# Side-chain swaps in a minibinder against a phage protein

Phage protein target: MELKDFTEKEQEQINQGLSTAEISDKEAAKKILALVPEEWIKRIPFFVRGHATTKTVERVAKQYPELYAVAKQQGELPDKEREELRVIMTSIFEEKMNKHKIK

Starting binder: SNLFANAYTSEERKEVIKLARAMERGILAGESAERLARIFKENSPILDDEHARRFRNFIRELRDAEGDPERLRRLKRRIKKMLRIAVSFFQD

Backbone model:
Amino acid sequence: MELKDFTEKEQEQINQGLSTAEISDKEAAKKILALVPEEWIKRIPFFVRGHATTKTVERVAKQYPELYAVAKQQGELPDKEREELRVIMTSIFEEKMNKHKIK
Amino acid sequence: SNLFANAYTSEERKEVIKLARAMERGILAGESAERLARIFKENSPILDDEHARRFRNFIRELRDAEGDPERLRRLKRRIKKMLRIAVSFFQD
């Protein structure tokens, strides 16, 4: 039985259901970005905010693939990994903001 | 939701850098608020409707600062700071 044997609606639901325990990269990024104080995000100029946050999460995914894999699991981050990711994210944002004196 | 946009493409980064350079040149040259507003409009090819709306509001701020030197000075400092921060996020 092939995927094309289902209706369009059924095909879409099957494709969505083939994702097992992992959440999307977009949802994992939201989880990681929630660790940064909102006021720090708001200090980023509006027209680059999406770029800056996306590239920072991409950097984390590349440099800390095991931590990123934990963020891809359903549910909340375990306390240990949450704190590690928070420190990493805060350090990156402090580097970018303090270097340019955005305060 | 939509507080975080996707990363800019290589072409979009070029346009943001072009905007930053044109505005900084205008500020250093001492251009009027009206001239800065024109430079901003001509050099902000924003593809996102929300960004275009916010840029139009920014252009209005520049024009409203005409005739108010202190407000214009603060706005110029804010613009220069924003543009330098934006460029820094495009570099590794």

All structures and changes in binding described here were predicted by computer rather than measured in the lab.

## Helix 4 and the N-terminal loop

In the K81R mutant, predicted binding was about as strong as in the starting binder, which remained the working design. On binder helix 4, lysine had grazed target K101, whereas arginine lay against target I102, and binder S88 gained a hydrogen bond to the backbone of target K96. These contacts brought no clear benefit.

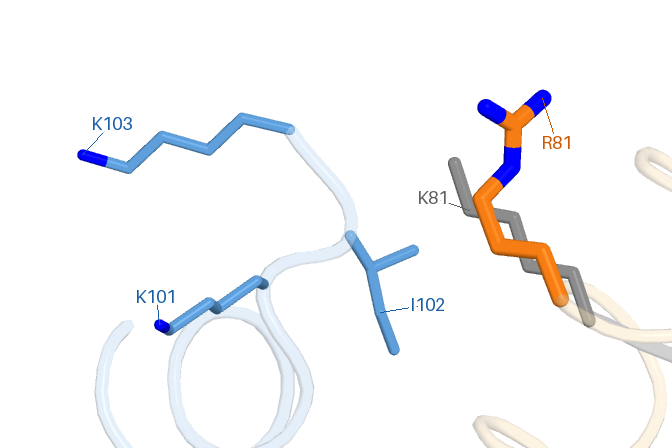
K81R beside target K101, I102 and K103, with the old side chain gray, the new one orange and target residues blue. Dashes in these pictures mark polar contacts in a single prediction; the text follows the consensus of the predictions, so the two can differ.

F4L+I85V was a predicted downgrade, with no reliable placement on the target. Binder F4, in the N-terminal loop, had lacked a steady contact, while I85 on helix 4 had rested on target P45. The shorter valine may have covered that proline less well, but the swaps were not separated here.

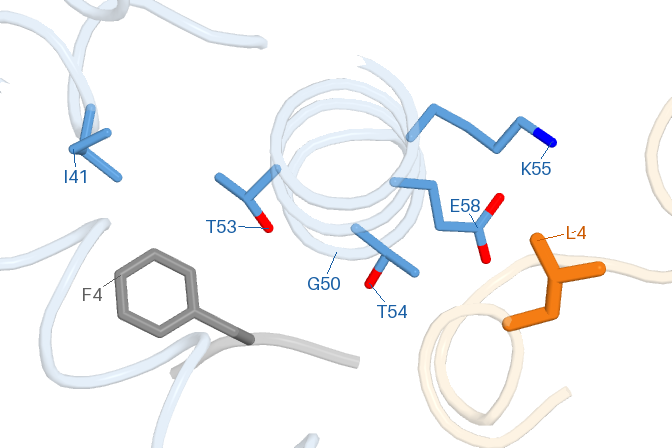
F4L overlaid on the earlier design's pose, near target T54, K55 and E58.

With A86L, the target was expected to be held far more weakly. This helix 4 alanine had sat against target F47 and V48, probably leaving too little room for leucine, and no convincing complex emerged.

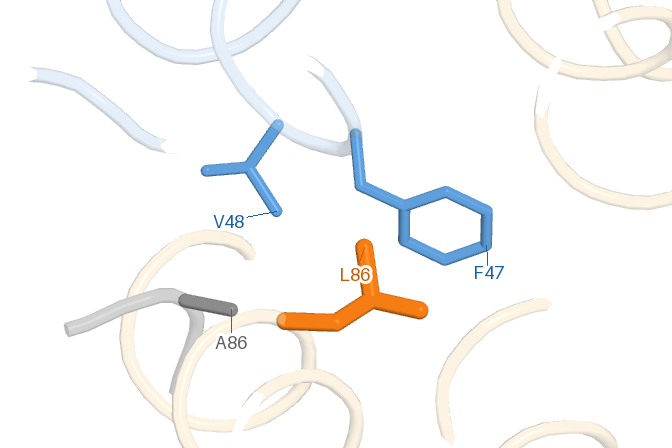
A86L beside target F47 and V48.

The prediction for F4Y was, in a word, worse. Tyrosine added only a hydroxyl to a binder loop residue with no steady partner, and the mutant's position was uncertain, so the contacts did not explain the loss.

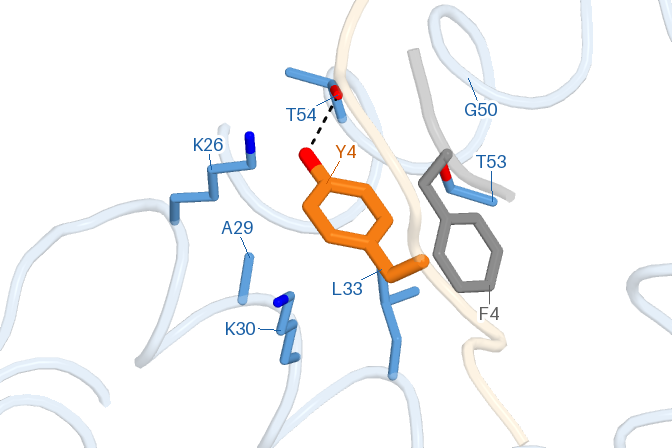
F4Y near target K26, A29, T53 and T54.

In the N6S mutant, modelled binding roughly matched the working design, and N6 stayed. The loop asparagine had brushed target G50, H51 and T54. Serine formed hydrogen bonds to T54 and the G50 backbone, while binder L3 met target A29. Such bonds may only have repaid the cost of displacing water.

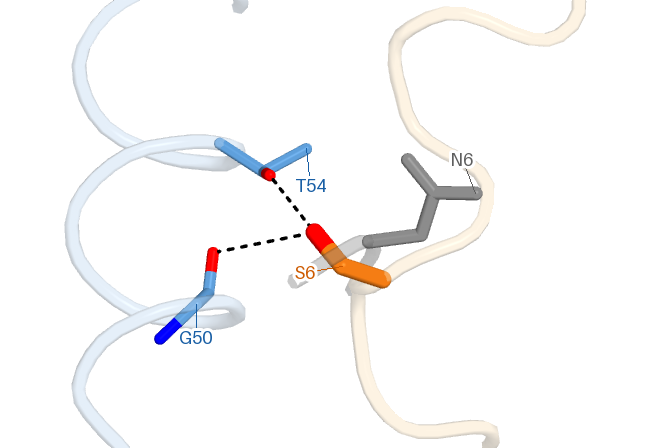
N6S beside target G50 and T54.

A86M counted as a computed downgrade and gave no dependable bound structure. The loss was smaller than with leucine, perhaps because flexible methionine adapted better to the tight space that alanine had filled beside target F47 and V48.

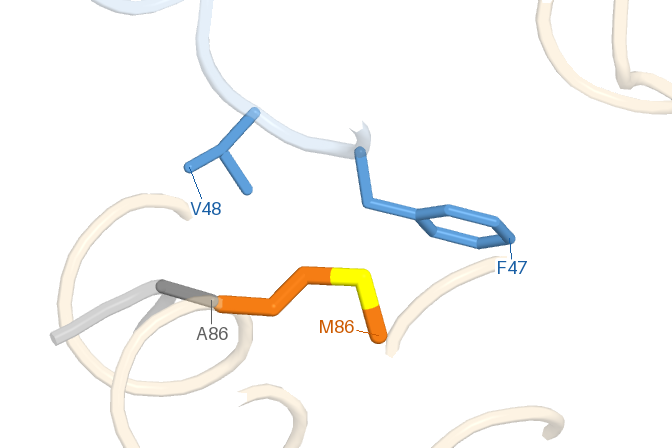
A86M beside target F47 and V48.

With L3N+N6L, the predicted hold on the target was weaker. In the binder loop, L3 had made no lasting contact and N6 had only skimmed target G50, H51 and T54. The mutant could not be placed reliably, leaving both the cause and the responsible swap unclear.

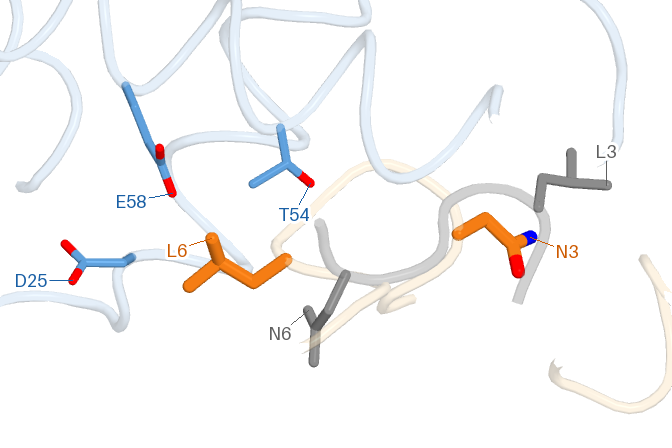
L3N+N6L near target D25, T54 and E58.

## Around target F47, V48 and H51

F90W was, in short, predicted to be far worse. The helix 4 phenylalanine had lain against target V48 and H51. Tryptophan yielded no credible complex, suggesting that its double ring was too large for the site.

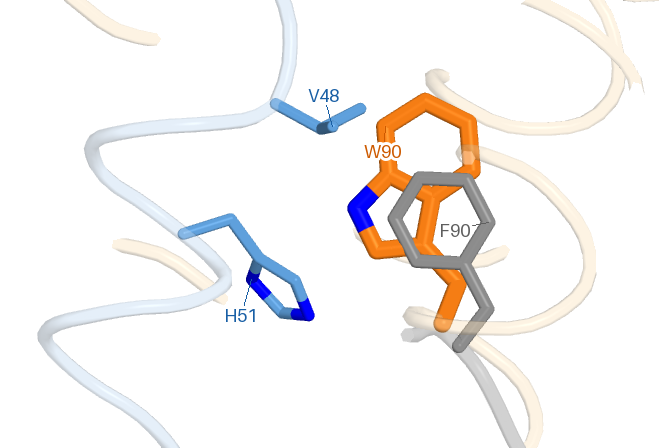
F90W beside target V48 and H51.

In the R13H+F55L mutant, computed binding was weaker than in the working design, and the bound arrangement was uncertain. Binder R13 on helix 1 had no steady partner, while F55 on helix 3 had pressed against target F46 and F47. Losing that aromatic packing may have hurt, though either swap could have been responsible.

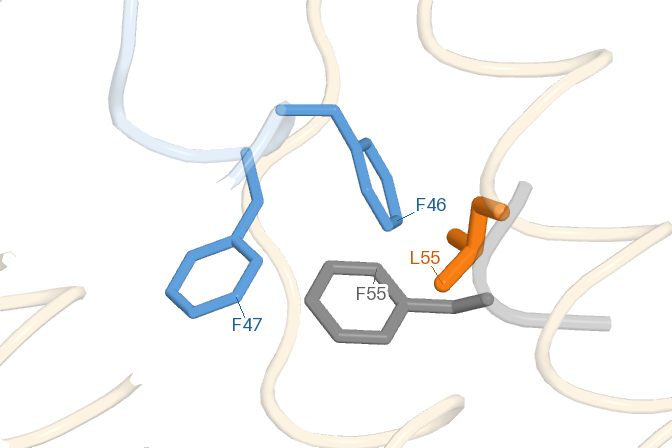
F55L beside target F46 and F47.

R13A alone was a modelled downgrade, with no well-defined complex. Since the arginine had made no consistent target contact, the interface offered no direct explanation. Its length or charge may have mattered indirectly.

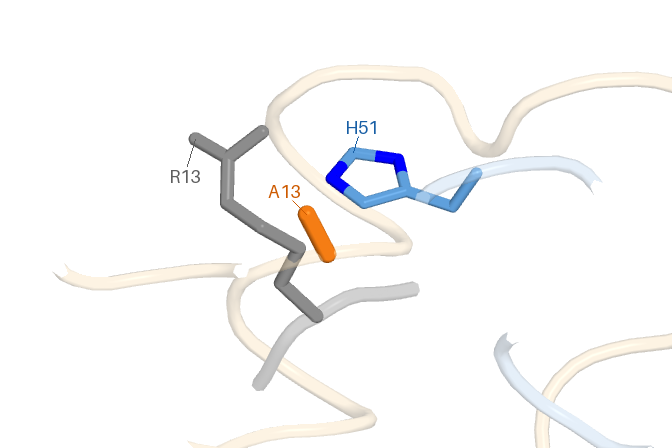
R13A near target H51.

## Helices 1, 3 and 4 and the target's C-terminal end

With F89I, the target was predicted to be held more tightly, and this mutant became the working design. On helix 4, phenylalanine had touched target I44, A52 and K96, whereas isoleucine leaned on target H100. Elsewhere, binder M82 reached target F46, binder R84 hydrogen-bonded to the target H100 backbone, and binder D92 met target K99, although binder A7 lost target K55. The smaller hydrophobic side chain plausibly let the whole helix settle more favorably.

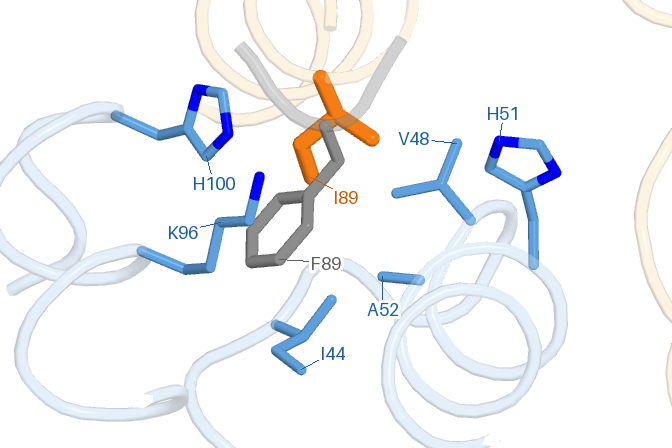
F89I among target I44, A52, K96 and H100.

The computed verdict on V16T+I85T was far worse, with no trustworthy fit. Binder V16 on helix 1 had contacted target F47, and binder I85 had covered target P45 and I102. Each threonine put a hydroxyl at a greasy contact, a likely penalty that could not be assigned to either swap alone.

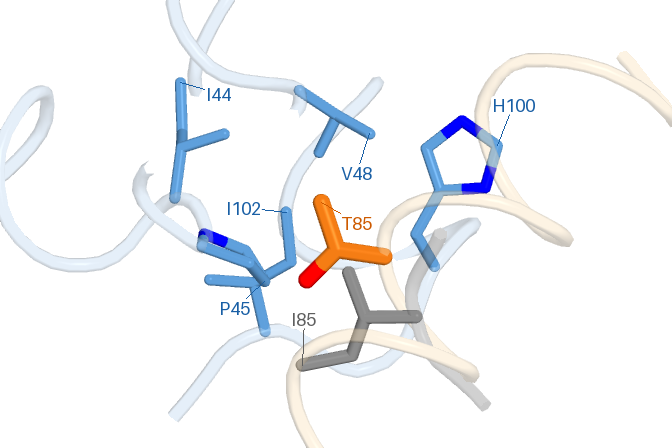
I85T overlaid on the earlier design's pose, near target P45, H100 and I102.

In the F90K mutant, predicted binding was far weaker than in the working design, and no clear binding mode remained. Lysine replaced the ring against target V48 and H51 with a charged group, probably costly to bury there.

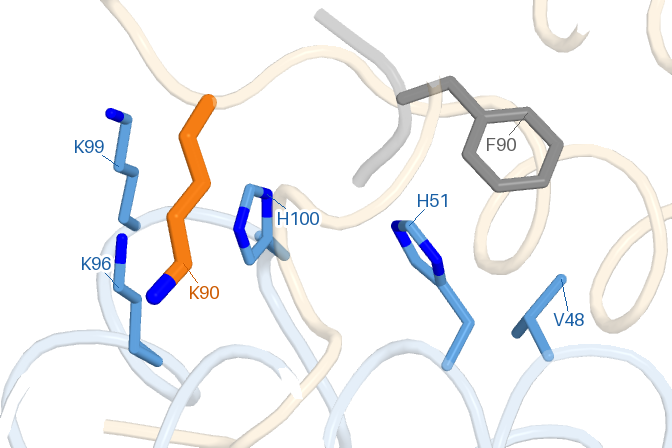
F90K overlaid on the earlier design's pose, near target V48 and H51.

F55Y+I85E amounted to a large predicted downgrade and left the binder's placement unresolved. It added a hydroxyl where binder F55 had met target F46 and F47, and a negative charge where binder I85 had met target P45 and I102. Either or both could have spoiled this nonpolar packing.

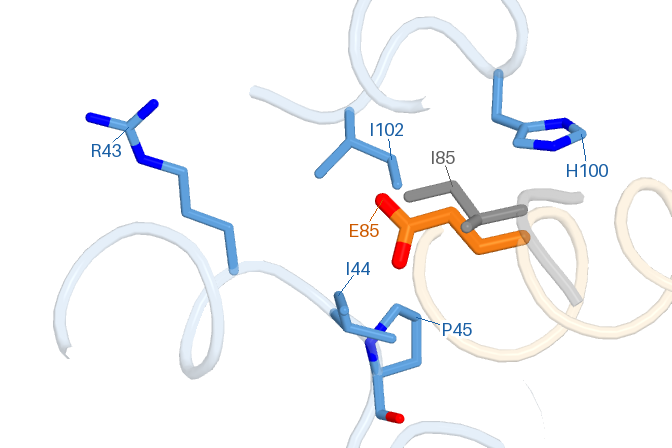
I85E overlaid on the earlier design's pose, near target R43, P45 and I102.

With R13K+K81R, a tighter hold was expected, and both swaps joined F89I in the working design. Binder residue 13 grazed target H51 before and after. At binder position 81, lysine's faint contact with target K103 gave way to hydrogen bonds to the backbones of target R43 and K103, which suited arginine's several donor groups. However, K81R alone had been neutral in the starting binder, so neither swap could take sole credit.

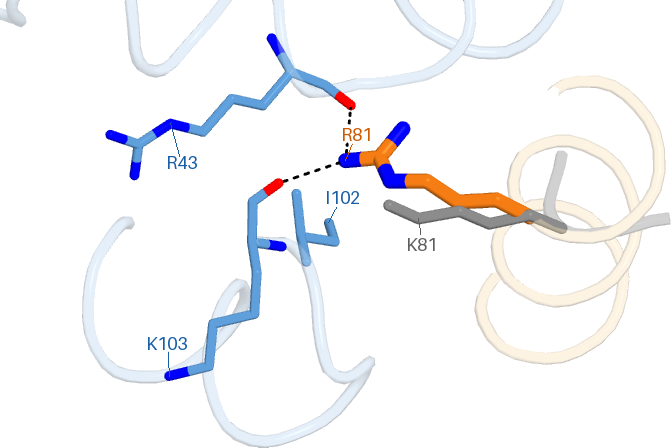
K81R beside target R43, I102 and K103.

In a word, S88L was modelled as worse. The helix 4 serine had both touched and hydrogen-bonded to target H100, and leucine, lacking a hydroxyl, kept only the packing. Binder F40 gained target F47, and binder L47 gained target G50 and H51. Meanwhile, binder F55 lost target F47, and binder R81 and R84 lost their bonds to the backbones of target R43 and H100, respectively. The added bulk seemed to have shifted the binder.

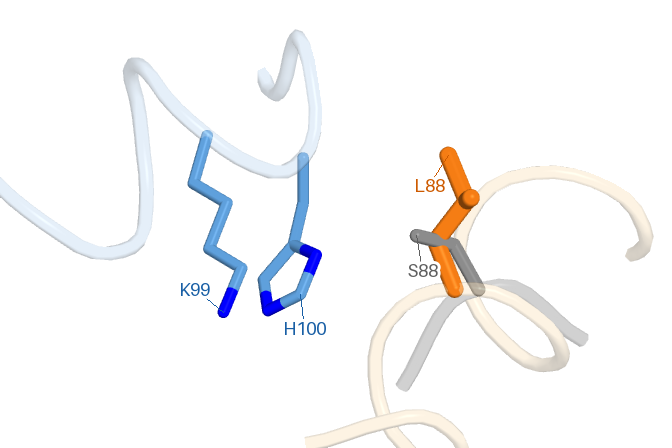
S88L beside target K99 and H100.

## The two ends of the binder

In the F4L mutant, computed binding was about as strong as in the working design, which kept F4. By then this loop ring lay against target D25, T54, E58 and Y68. Leucine only skimmed T54 and E58, but binder L3 picked up target E58 and binder N6 picked up target T54, perhaps compensating. This pointed to I85V as the liability in F4L+I85V, although the backgrounds differed.

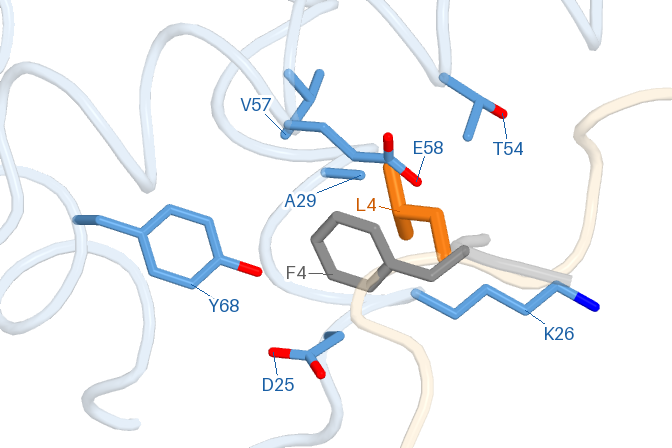
F4L near target D25, T54, E58 and Y68.

F90L was a large predicted upgrade and was carried forward. Leucine kept the phenylalanine's partners, target V48 and H51. Binder L3 gained target E58, binder K13 settled against target H51, and the binder's own H51 hydrogen-bonded to the target F46 backbone. Binder R81 lost its bond to the target R43 backbone, as did binder R84 to the backbones of target H100 and K101. Taken with the tryptophan and lysine mutants, this suggested that the site preferred a compact, nonpolar side chain.

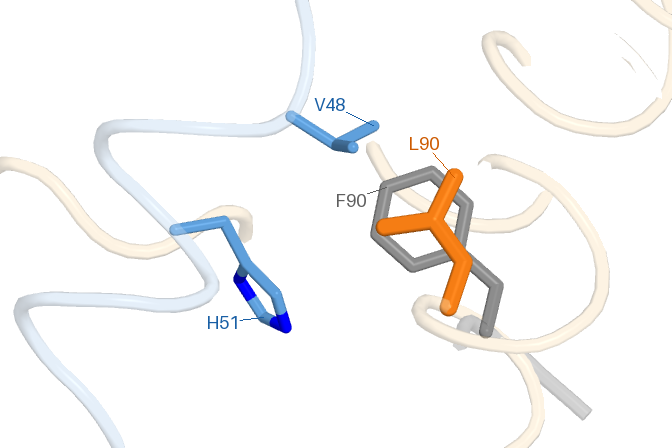
F90L beside target V48 and H51.

## The whole interface

The best design of the series carried R13K+K81R+F89I+F90L. Its interface was modelled with confidence, and its predicted binding was far better than that of the starting binder.

Final binder: SNLFANAYTSEEKKEVIKLARAMERGILAGESAERLARIFKENSPILDDEHARRFRNFIRELRDAEGDPERLRRLKRRIKRMLRIAVSILQD

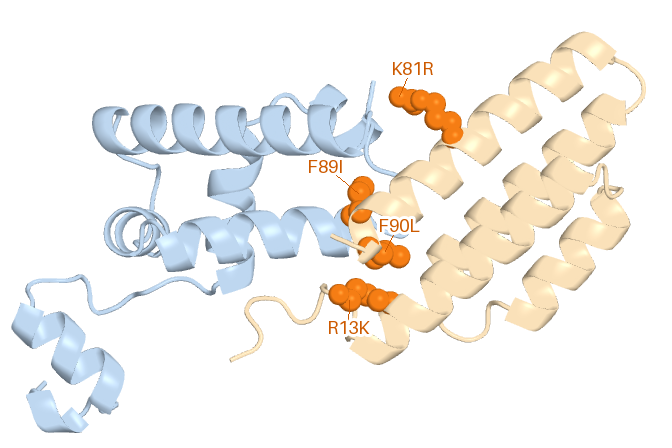
The final complex, with the target pale blue, the binder pale orange and side chains that differ from the start as orange spheres.

The predictions favored a close, nonpolar fit over target P45, F46, F47 and V48. On binder helix 4, that meant isoleucine at 85, a small alanine at 86, and medium aliphatic side chains in place of rings at 89 and 90. Binder V16, F55 and M82 completed the patch, with binder Y8 hydrogen-bonding to the target F47 backbone, although Y8 and M82 were never varied.

Along the target's C-terminal end, the favored design used polar groups: serine at binder 88 for target H100, arginine at 81 for the target backbone (favored together with lysine at 13), and the unvaried D92 for salt bridges to target K96 and K99.

The predictions argued against extra bulk at binder 86, 88 and 90, lysine at 90, tyrosine at 4 and alanine at 13. On the evidence of paired swaps only, they also disfavored added polarity at binder 16, 55 and 85.